# Side-chain chemistry of a minibinder for a PARCEL repeat protein

A binder for this site had to cover exposed aromatic and aliphatic side chains while accommodating the charges and backbone polar groups beside them. Burying the former releases water favorably, whereas burying the latter carries a cost unless they find partners. The target was a bacterial surface protein from Leyella stercorea that contains 26-residue PARCEL repeats, and the sequence used may be a single domain of it.

Target sequence: MFFQCYSLTSLDVSNFDTRNVTDMWGMFFNCNILTSLDLSNFDTQNVTDMRYMFTSCVNLATIYASDKFVTTACSEDGKMFSDCKKLVGAVPYDPNRIGKEMANYTTGYFTYKAASGIDAVSTTDNIAAEYYDVNGRRLNAPQKGINIVKRGNITTKVLVK

Starting binder sequence: NVLEEYQKFRKELRKEYDARIAELRASNGGKGFDEDEEEAIDMEFASKANKFLMKLLEEKKNQ

Predicted complex (target, then binder):
């Protein structure tokens, strides 16, 4: 069936300091048991290769990332999200859109979570934020845990601690 | 340090992968590469890199 990922039903990579990492090719390749992956502490400013990074994560529904997850240095992204059938962020998974353009929480497959030491906060802007729980119930104010935040046509998942 | 050991392993493995692709492209007369054969090599690299990371994480979990 599947390889070494069976013994790792949960991954803790929160202590990885990735600031000097240049290559993340296949880093989570075939992690087929995972349902969520928290990359909120990943700083990818120097990463040039993300090929196969999430390939065949067939049960992965949520990838948390902060503003530090960027693709500005990334030139190699082949098959990055291939076969991520259950992955949902700002948009549902599309098997024809599997490259680095989807590695974000605003228009792609990631869900926002602030990096360590930075609390998720309600941000007031020109468009009023609407808060929902995971079941879609409207909230009067942000609650501890996962909130669905809608601003206009943009919907994001936000972890409030 | 798991990340440092992983990155060291990846760097050595990446050199092996690059050499195999260069030889593949050279053996085809420099005309390019067989897309299926290169994809198989890509998948082999991805699998080895992931297996090593998962081994390190499992070892940390058992400490």
């Amino acid at each position: 069936m599947f390889f070494q990922c069976y013994s790792l039903t949960s991954l803790d990579v929160s202590n990885f300091d990735t600031r000097n990492v240049t290559d993340m090719w296949g880093m989570f390749f075939n992690c087929n048991i995972l349902t969520s992956l928290d990359l909120s502490n990943f700083d990818t400013q120097n990463v040039t290769d993300m090929r196969y990074m999430f390939t065949s994560c067939v049960n992965l529904a949520t990838i948390y990332a902060s503003d530090k997850f960027v693709t500005t240095a990334c030139s190699e992204d082949g098959k990055m999200f291939s076969d991520c059938k259950k992955l949902v962020g700002a948009v549902p998974y599309d098997p024809n859109r599997i490259g680095k353009e989807m590695a974000n929480y605003t228009t792609g497959y990631f869900t926002y979570k602030a990096a360590s030491g930075i609390d998720a906060v309600s941000t007031t802007d020109n468009i009023a934020a609407e808060y929902y729980d995971v079941n879609g119930r409207r909230l009067n104010a942000p609650q501890k845990g996962i909130n669905i935040v809608k601003r206009g046509n943009i919907t994001t998942k936000v972890l409030v601690k | 340090n798991v990340l440092e050991e992983y990155q060291k392993f990846r760097k050595e493995l990446r050199k092996e992968y690059d050499a195999r692709i260069a030889e593949l492209r050279a053996s085809n007369g420099g005309k390019g590469f067989d897309e299926d054969e290169e994809e198989a090599i890509d998948m082999e690299f991805a699998s080895k890199a992931n297996k090593f990371l998962m081994k390190l994480l499992e070892e940390k979990k058992n400490q």

The 63-residue binder laid two helices across a site made mostly of loops. All structures and binding outcomes described here were computed, and none was measured. Each step mutated the working design, meaning the best so far, and was compared with it. Mutations always refer to the binder.

## Step 1: L3→V, E39→I and N50→L

In helix 1, L3 lay against target F16, D17, T18 and V21. In helix 2, E39 formed a salt bridge with target K79, while N50 touched target F29 and hydrogen-bonded to the backbone of M27 and F29.

The triple mutant was predicted to bind worse and was dropped. It could not be placed reliably on the target. Valine has less reach than leucine, and the other two new side chains can make neither salt bridges nor hydrogen bonds, so any of the three could have been responsible.

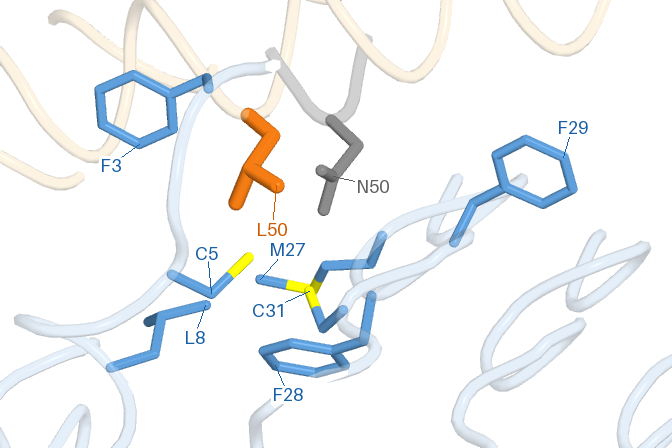
N50→L is shown with target residues including M27, F28 and F29, with the old side chain gray, the new one orange and the target's residues blue. These views use one predicted model apiece and draw its polar contacts as dashes; the discussion ignores those that don't recur across predictions.

## Step 2: E16→I

E16, in helix 1, had no persistent contact with the target. Replacing it with isoleucine was predicted to be harmless but no improvement, and glutamate stayed. I16 also stood clear of the target, which may explain why the loss of charge mattered so little.

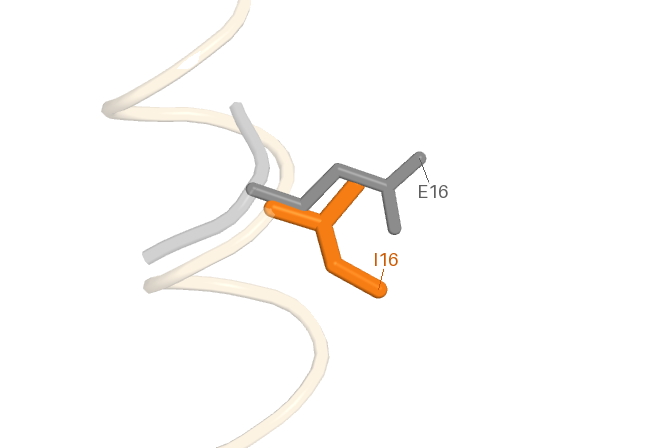
E16→I is shown, with no target residue close enough to draw.

## Step 3: K61→E

K61, near the end of helix 2, only grazed target S7. The charge reversal was predicted to be harmful and was rejected. No dependable binding arrangement emerged, a result that so marginal a contact did not explain.

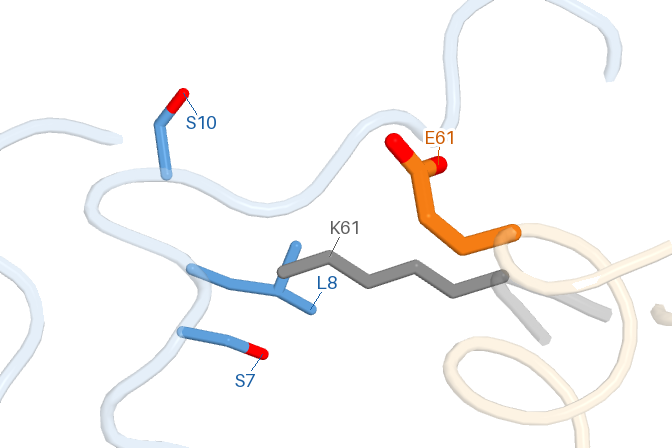
K61→E is shown with target S7, L8 and S10.

## Step 4: F45→S

F45, in helix 2, rested against target W25. With serine in its place, the design was predicted to bind better and became the working design.

S45 still touched W25, and binder N50 gained contact with target F28. The smaller side chain may have let the helix settle more comfortably around the bulky tryptophan.

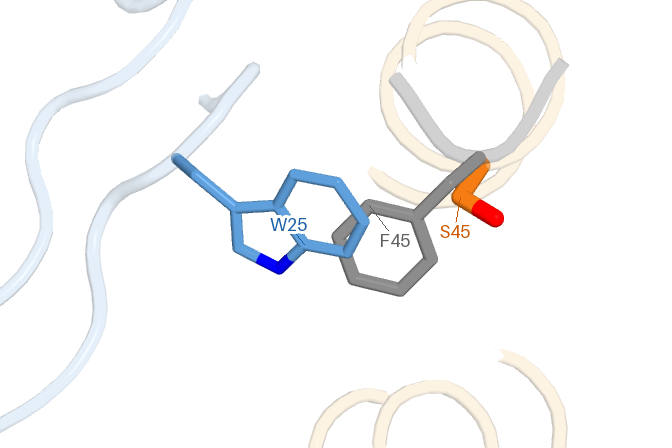
F45→S is shown with target W25.

## Step 5: D42→E

In the working design, D42 of helix 2 lay against target Y52. Lengthening it by one methylene was predicted to be very harmful, and the mutation was not kept.

E42 retained Y52 and formed a salt bridge with target R51. However, binder Y17 lost target W25, A46 lost target Y52, and N50 lost target F28. In this background, the new ion pair apparently came at the expense of the surrounding fit.

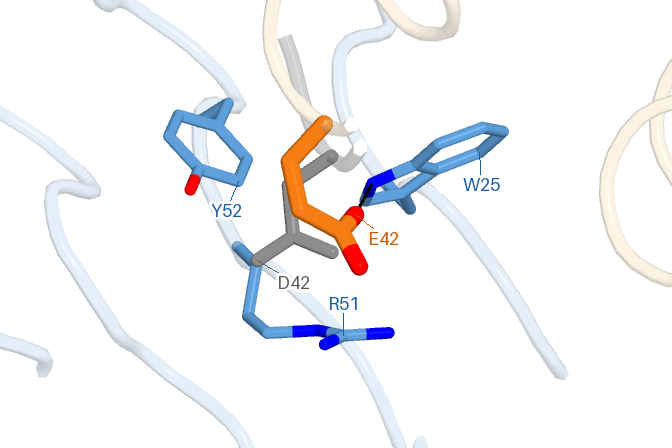
D42→E is shown with target W25, R51 and Y52.

## Step 6: K11→A

K11, in helix 1, made no lasting contact with the target. The alanine variant was predicted to bind far worse, so lysine remained. Its position on the target was uncertain, and the interface contacts offered no reason for the decline.

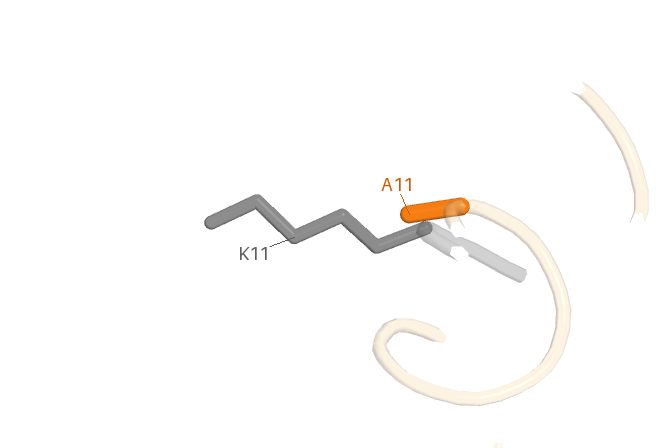
K11→A is shown, with no target residue within drawing range.

## Step 7: E39→D, D42→E and S47→M

These helix 2 mutations affected E39, paired with target K79, D42, against target Y52, and S47, against target F29. Together they were predicted to be strongly harmful and were discarded.

D39 kept the salt bridge and added a hydrogen bond to Y52, E42 touched target W25 and Y52, and M47 lay on F29. Binder Y17, A46 and N50 lost the same contacts as in step 5, suggesting a similar disturbance, although no single mutation could be blamed.

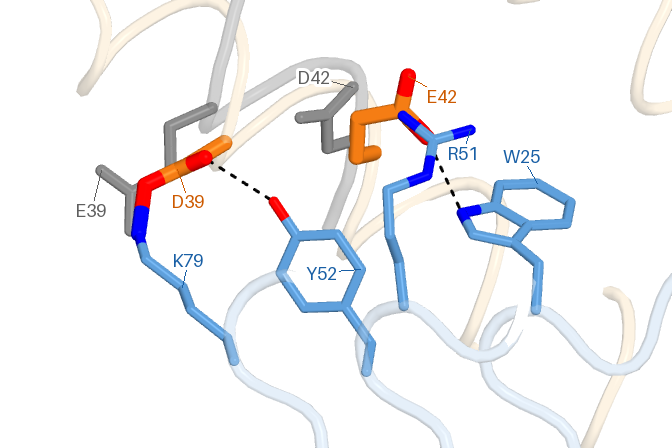
D42→E and E39→D are shown with target W25, R51, Y52 and K79.

## Step 8: F33→I, D42→E and S47→M

F33 sat in the loop between the binder's helices, with no regular target contact. D42 and S47 touched target Y52 and F29, respectively. This combination was predicted to bind better, and all three mutations were carried forward.

I33 stayed off the target, and M47 offered F29 a flexible nonpolar side chain. E42 lay against target W25 and Y52, hydrogen-bonded to Y52 and formed a salt bridge with R51, this time without losses elsewhere. The effect of D42→E therefore seemed to depend on its context. The loop mutation may have altered how the helices sat, but the gain could be assigned only to the group.

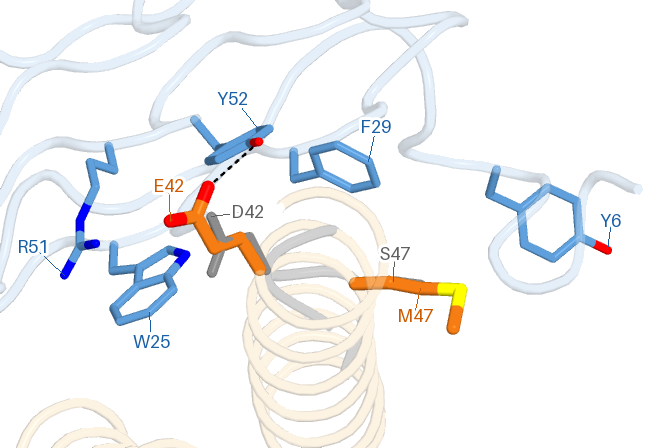
D42→E and S47→M are shown with target residues including W25, F29, R51 and Y52.

## Step 9: R10→K, R14→K and A46→L

In helix 1, R10 lay against target D23 and W25, forming a salt bridge with the former and a hydrogen bond to the backbone of the latter. R14 paired with target D23 and D49 and touched W25, close to the like-charged R51. In helix 2, A46 met target F29 and Y52.

Predicted binding was much worse, and the mutations were rejected. Both lysines preserved the salt bridges, and L46 additionally reached W25. Although some contacts appeared elsewhere, binder N50 traded its hydrogen bond to the target M27 backbone for one to F29, and L53 lost M27. Leucine may have displaced helix 2, or lysine may have been a poor substitute for arginine's flat guanidinium group; the step did not separate these possibilities.

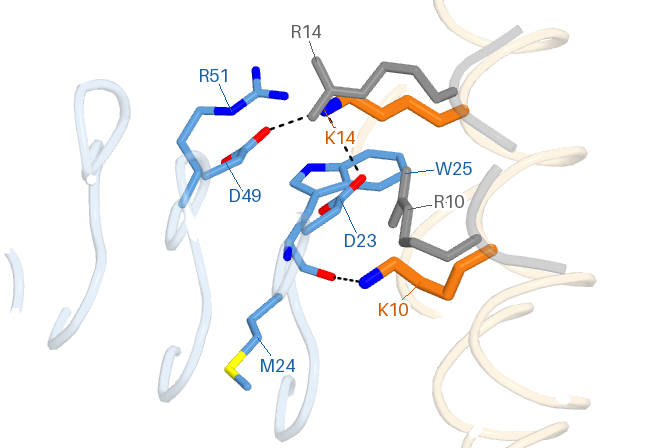
R14→K and R10→K are shown with target D23, M24, W25, D49 and R51.

## Step 10: E39→D

E39 still formed its salt bridge with target K79. Shortening it to aspartate, now as a lone mutation, was predicted to be very harmful, and glutamate was retained.

D39 kept the bridge and hydrogen-bonded to target Y52, but in helix 1, L3, Q7 and Y17 lost target D17, V21 and W25, respectively. Reaching K79 with a shorter side chain may have shifted the whole binder, which could also have contributed to step 7.

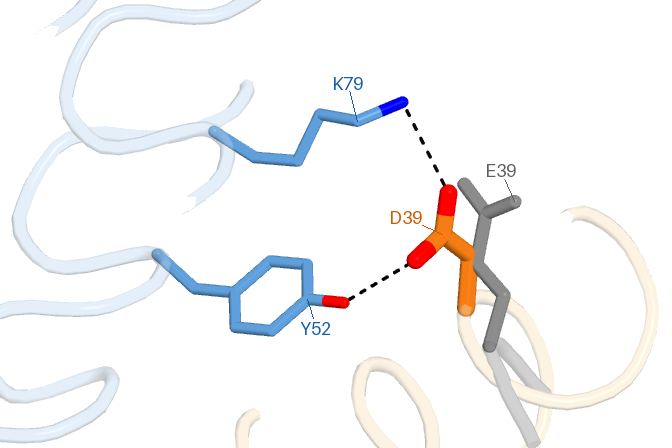
E39→D is shown with target Y52 and K79.

## Step 11: Y17→D

Y17, in helix 1, leaned on target W25. The aspartate variant was predicted to bind far worse and was set aside.

The new side chain scarcely reached W25, while binder R14 lost that tryptophan and A46 lost target Y52. A short, charged group was probably unable to cover the indole ring as tyrosine had.

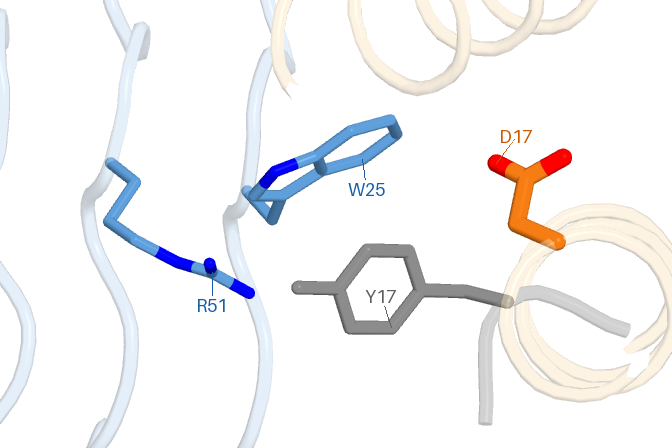
Y17→D is shown with target W25 and R51.

## Step 12: Y17→W

The same tyrosine, lying against target W25, was next replaced by tryptophan. This was predicted to be harmless, with no clear benefit, so Y17 stayed.

W17 touched target W25 and R51. Binder L13 and A49 gained W25 and R10 gained target M24, whereas Q7, E42 and A46 lost target V21, W25 and Y52, respectively. These changes may have balanced out. Together with step 11, the result suggested that an aromatic ring suited this position, but that a larger one added little.

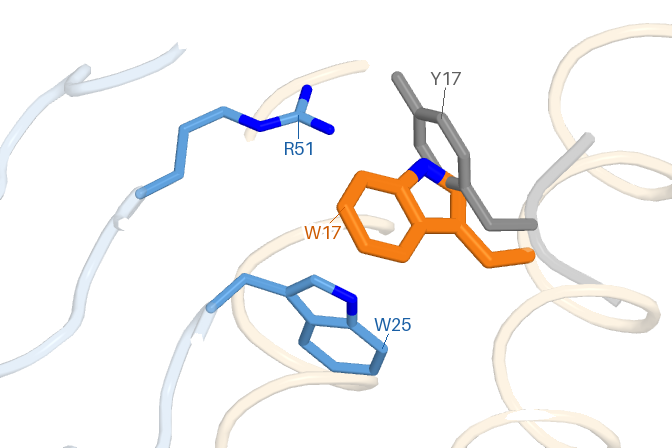
Y17→W is shown with target W25 and R51.

## Step 13: I21→M

I21, in helix 1, had no sustained target contact. Methionine here was predicted to be helpful and entered the working design. M21 likewise stayed off the target, so the contacts did not explain the gain. An effect within the binder was possible, since methionine is unbranched and fits helices well.

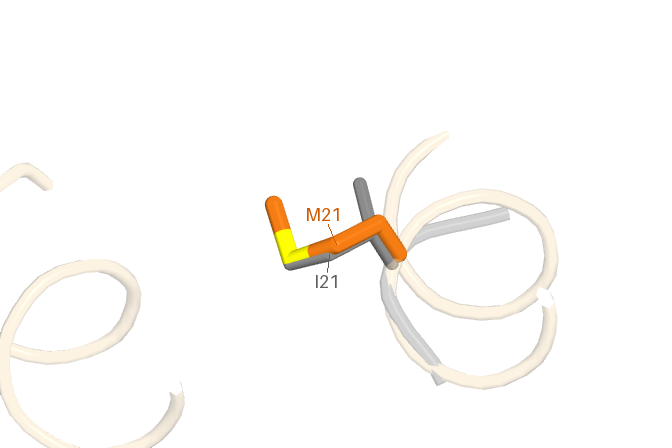
I21→M is shown, with no target residue near enough to include.

## Step 14: R20→Q

R20, also in helix 1, did not consistently touch the target. The glutamine variant was predicted to bind about as well and was not adopted. Q20 found no partner on the target either, suggesting that the positive charge contributed little to binding.

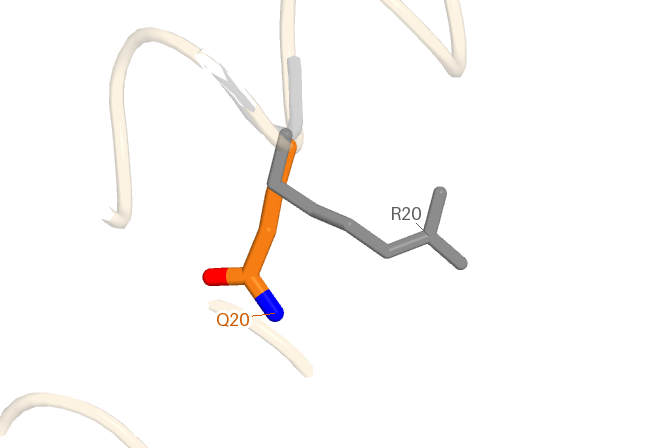
R20→Q is shown, with no target residue close enough to appear.

## Step 15: R10→W, M43→K and K55→F

R10 engaged target D23 and W25 as before. In helix 2, M43 lay across target F29 and Y52, while K55 had no stable target contact. The three mutations were jointly predicted to be highly harmful and were dropped.

W10 still touched D23 and W25 and kept the backbone hydrogen bond, but the salt bridge was gone. K43 put a charge beside F29 and Y52, F55 remained off the target, and binder N50 lost target F28. The missing ion pair and the charge among aromatic rings were both plausible causes, though neither was tested alone.

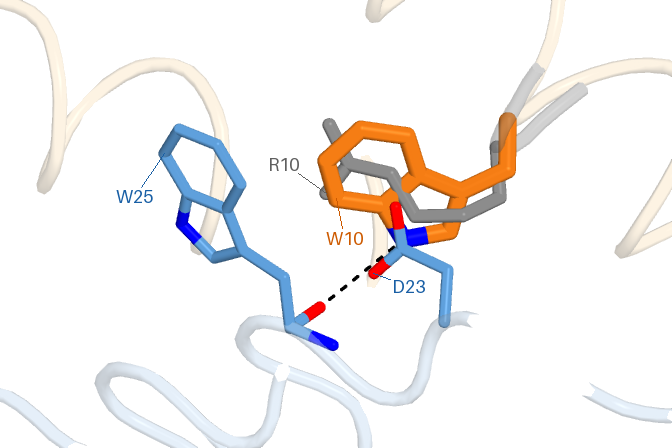
R10→W is shown with target D23 and W25.

## Step 16: Y6→M

Binder Y6, in helix 1, rested on target M27. With methionine there, predicted binding was far worse, and tyrosine was kept. The variant had no reliable placement on the target. Aromatic rings associate favorably with methionine's sulfur, and a flexible chain may have been unable to supply the same broad surface.

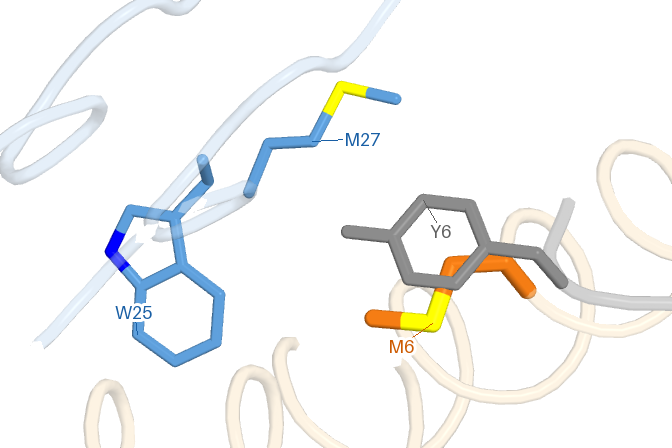
Binder Y6→M is shown with target W25 and M27.

## Step 17: D36→K

D36, early in helix 2, had no enduring target contact. Reversing its charge was predicted to be harmless but brought no gain, so the working design was unchanged. K36 also stayed clear of the target, consistent with this indifference.

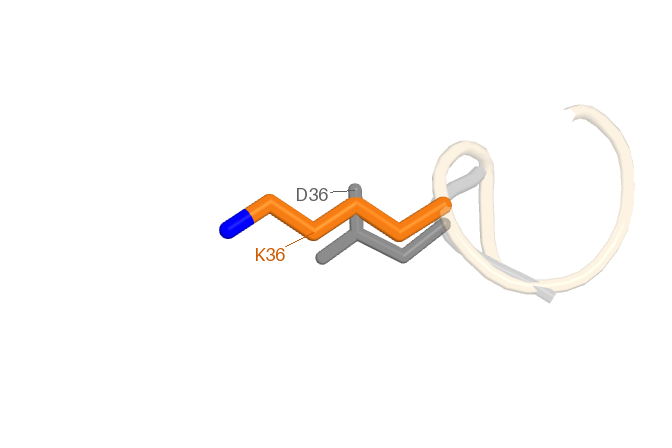
D36→K is shown, with no target residue in drawing range.

## The final design and the target's preferences

The best design overall emerged from step 13 and carried I21→M, F33→I, D42→E, F45→S and S47→M. It was predicted to bind far better than the starting design, with a confidently modelled interface.

Final binder sequence: NVLEEYQKFRKELRKEYDARMAELRASNGGKGIDEDEEEAIEMESAMKANKFLMKLLEEKKNQ

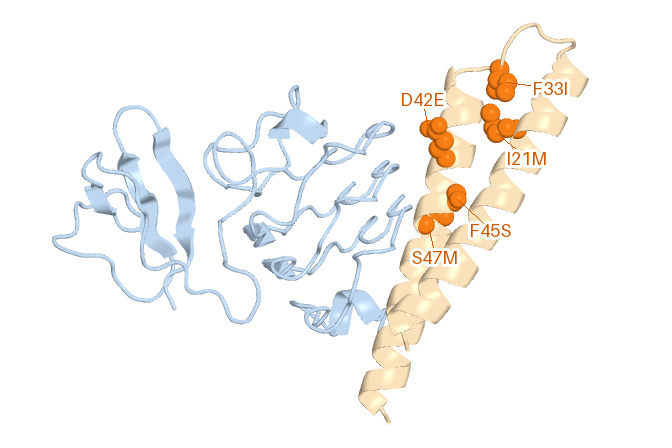
The final complex is shown with the target pale blue, the binder pale orange and the side chains that differ from the start as orange spheres.

The predictions favored surrounding target W25 with an aromatic residue at binder position 17 and a small serine at 45, and covering target M27 with tyrosine at 6. The final model also placed binder V2, L3, L53 and L57 on target F16, M54 on target L11 and C31, and M43, A46 and M47 around target F29. These nonpolar residues were either left untested or mutated only in groups.

Among the polar contacts, the predictions favored glutamate at 39 for target K79, and glutamate at 42 for target R51 and Y52, the latter only in the combination with I33 and M47. The favored designs also kept R10 and R14 beside the target's acidic D23 and D49, and N50 against the target backbone, although the evidence for these came from grouped mutations.

The predictions argued against shortening E39, replacing the rings at 6 and 17 with methionine and aspartate, respectively, or accepting a new polar contact at the cost of the surrounding fit. Away from the main interface, they tolerated the mutations tried at 16, 20 and 36, but favored methionine at 21 and keeping the lysines at 11 and 61.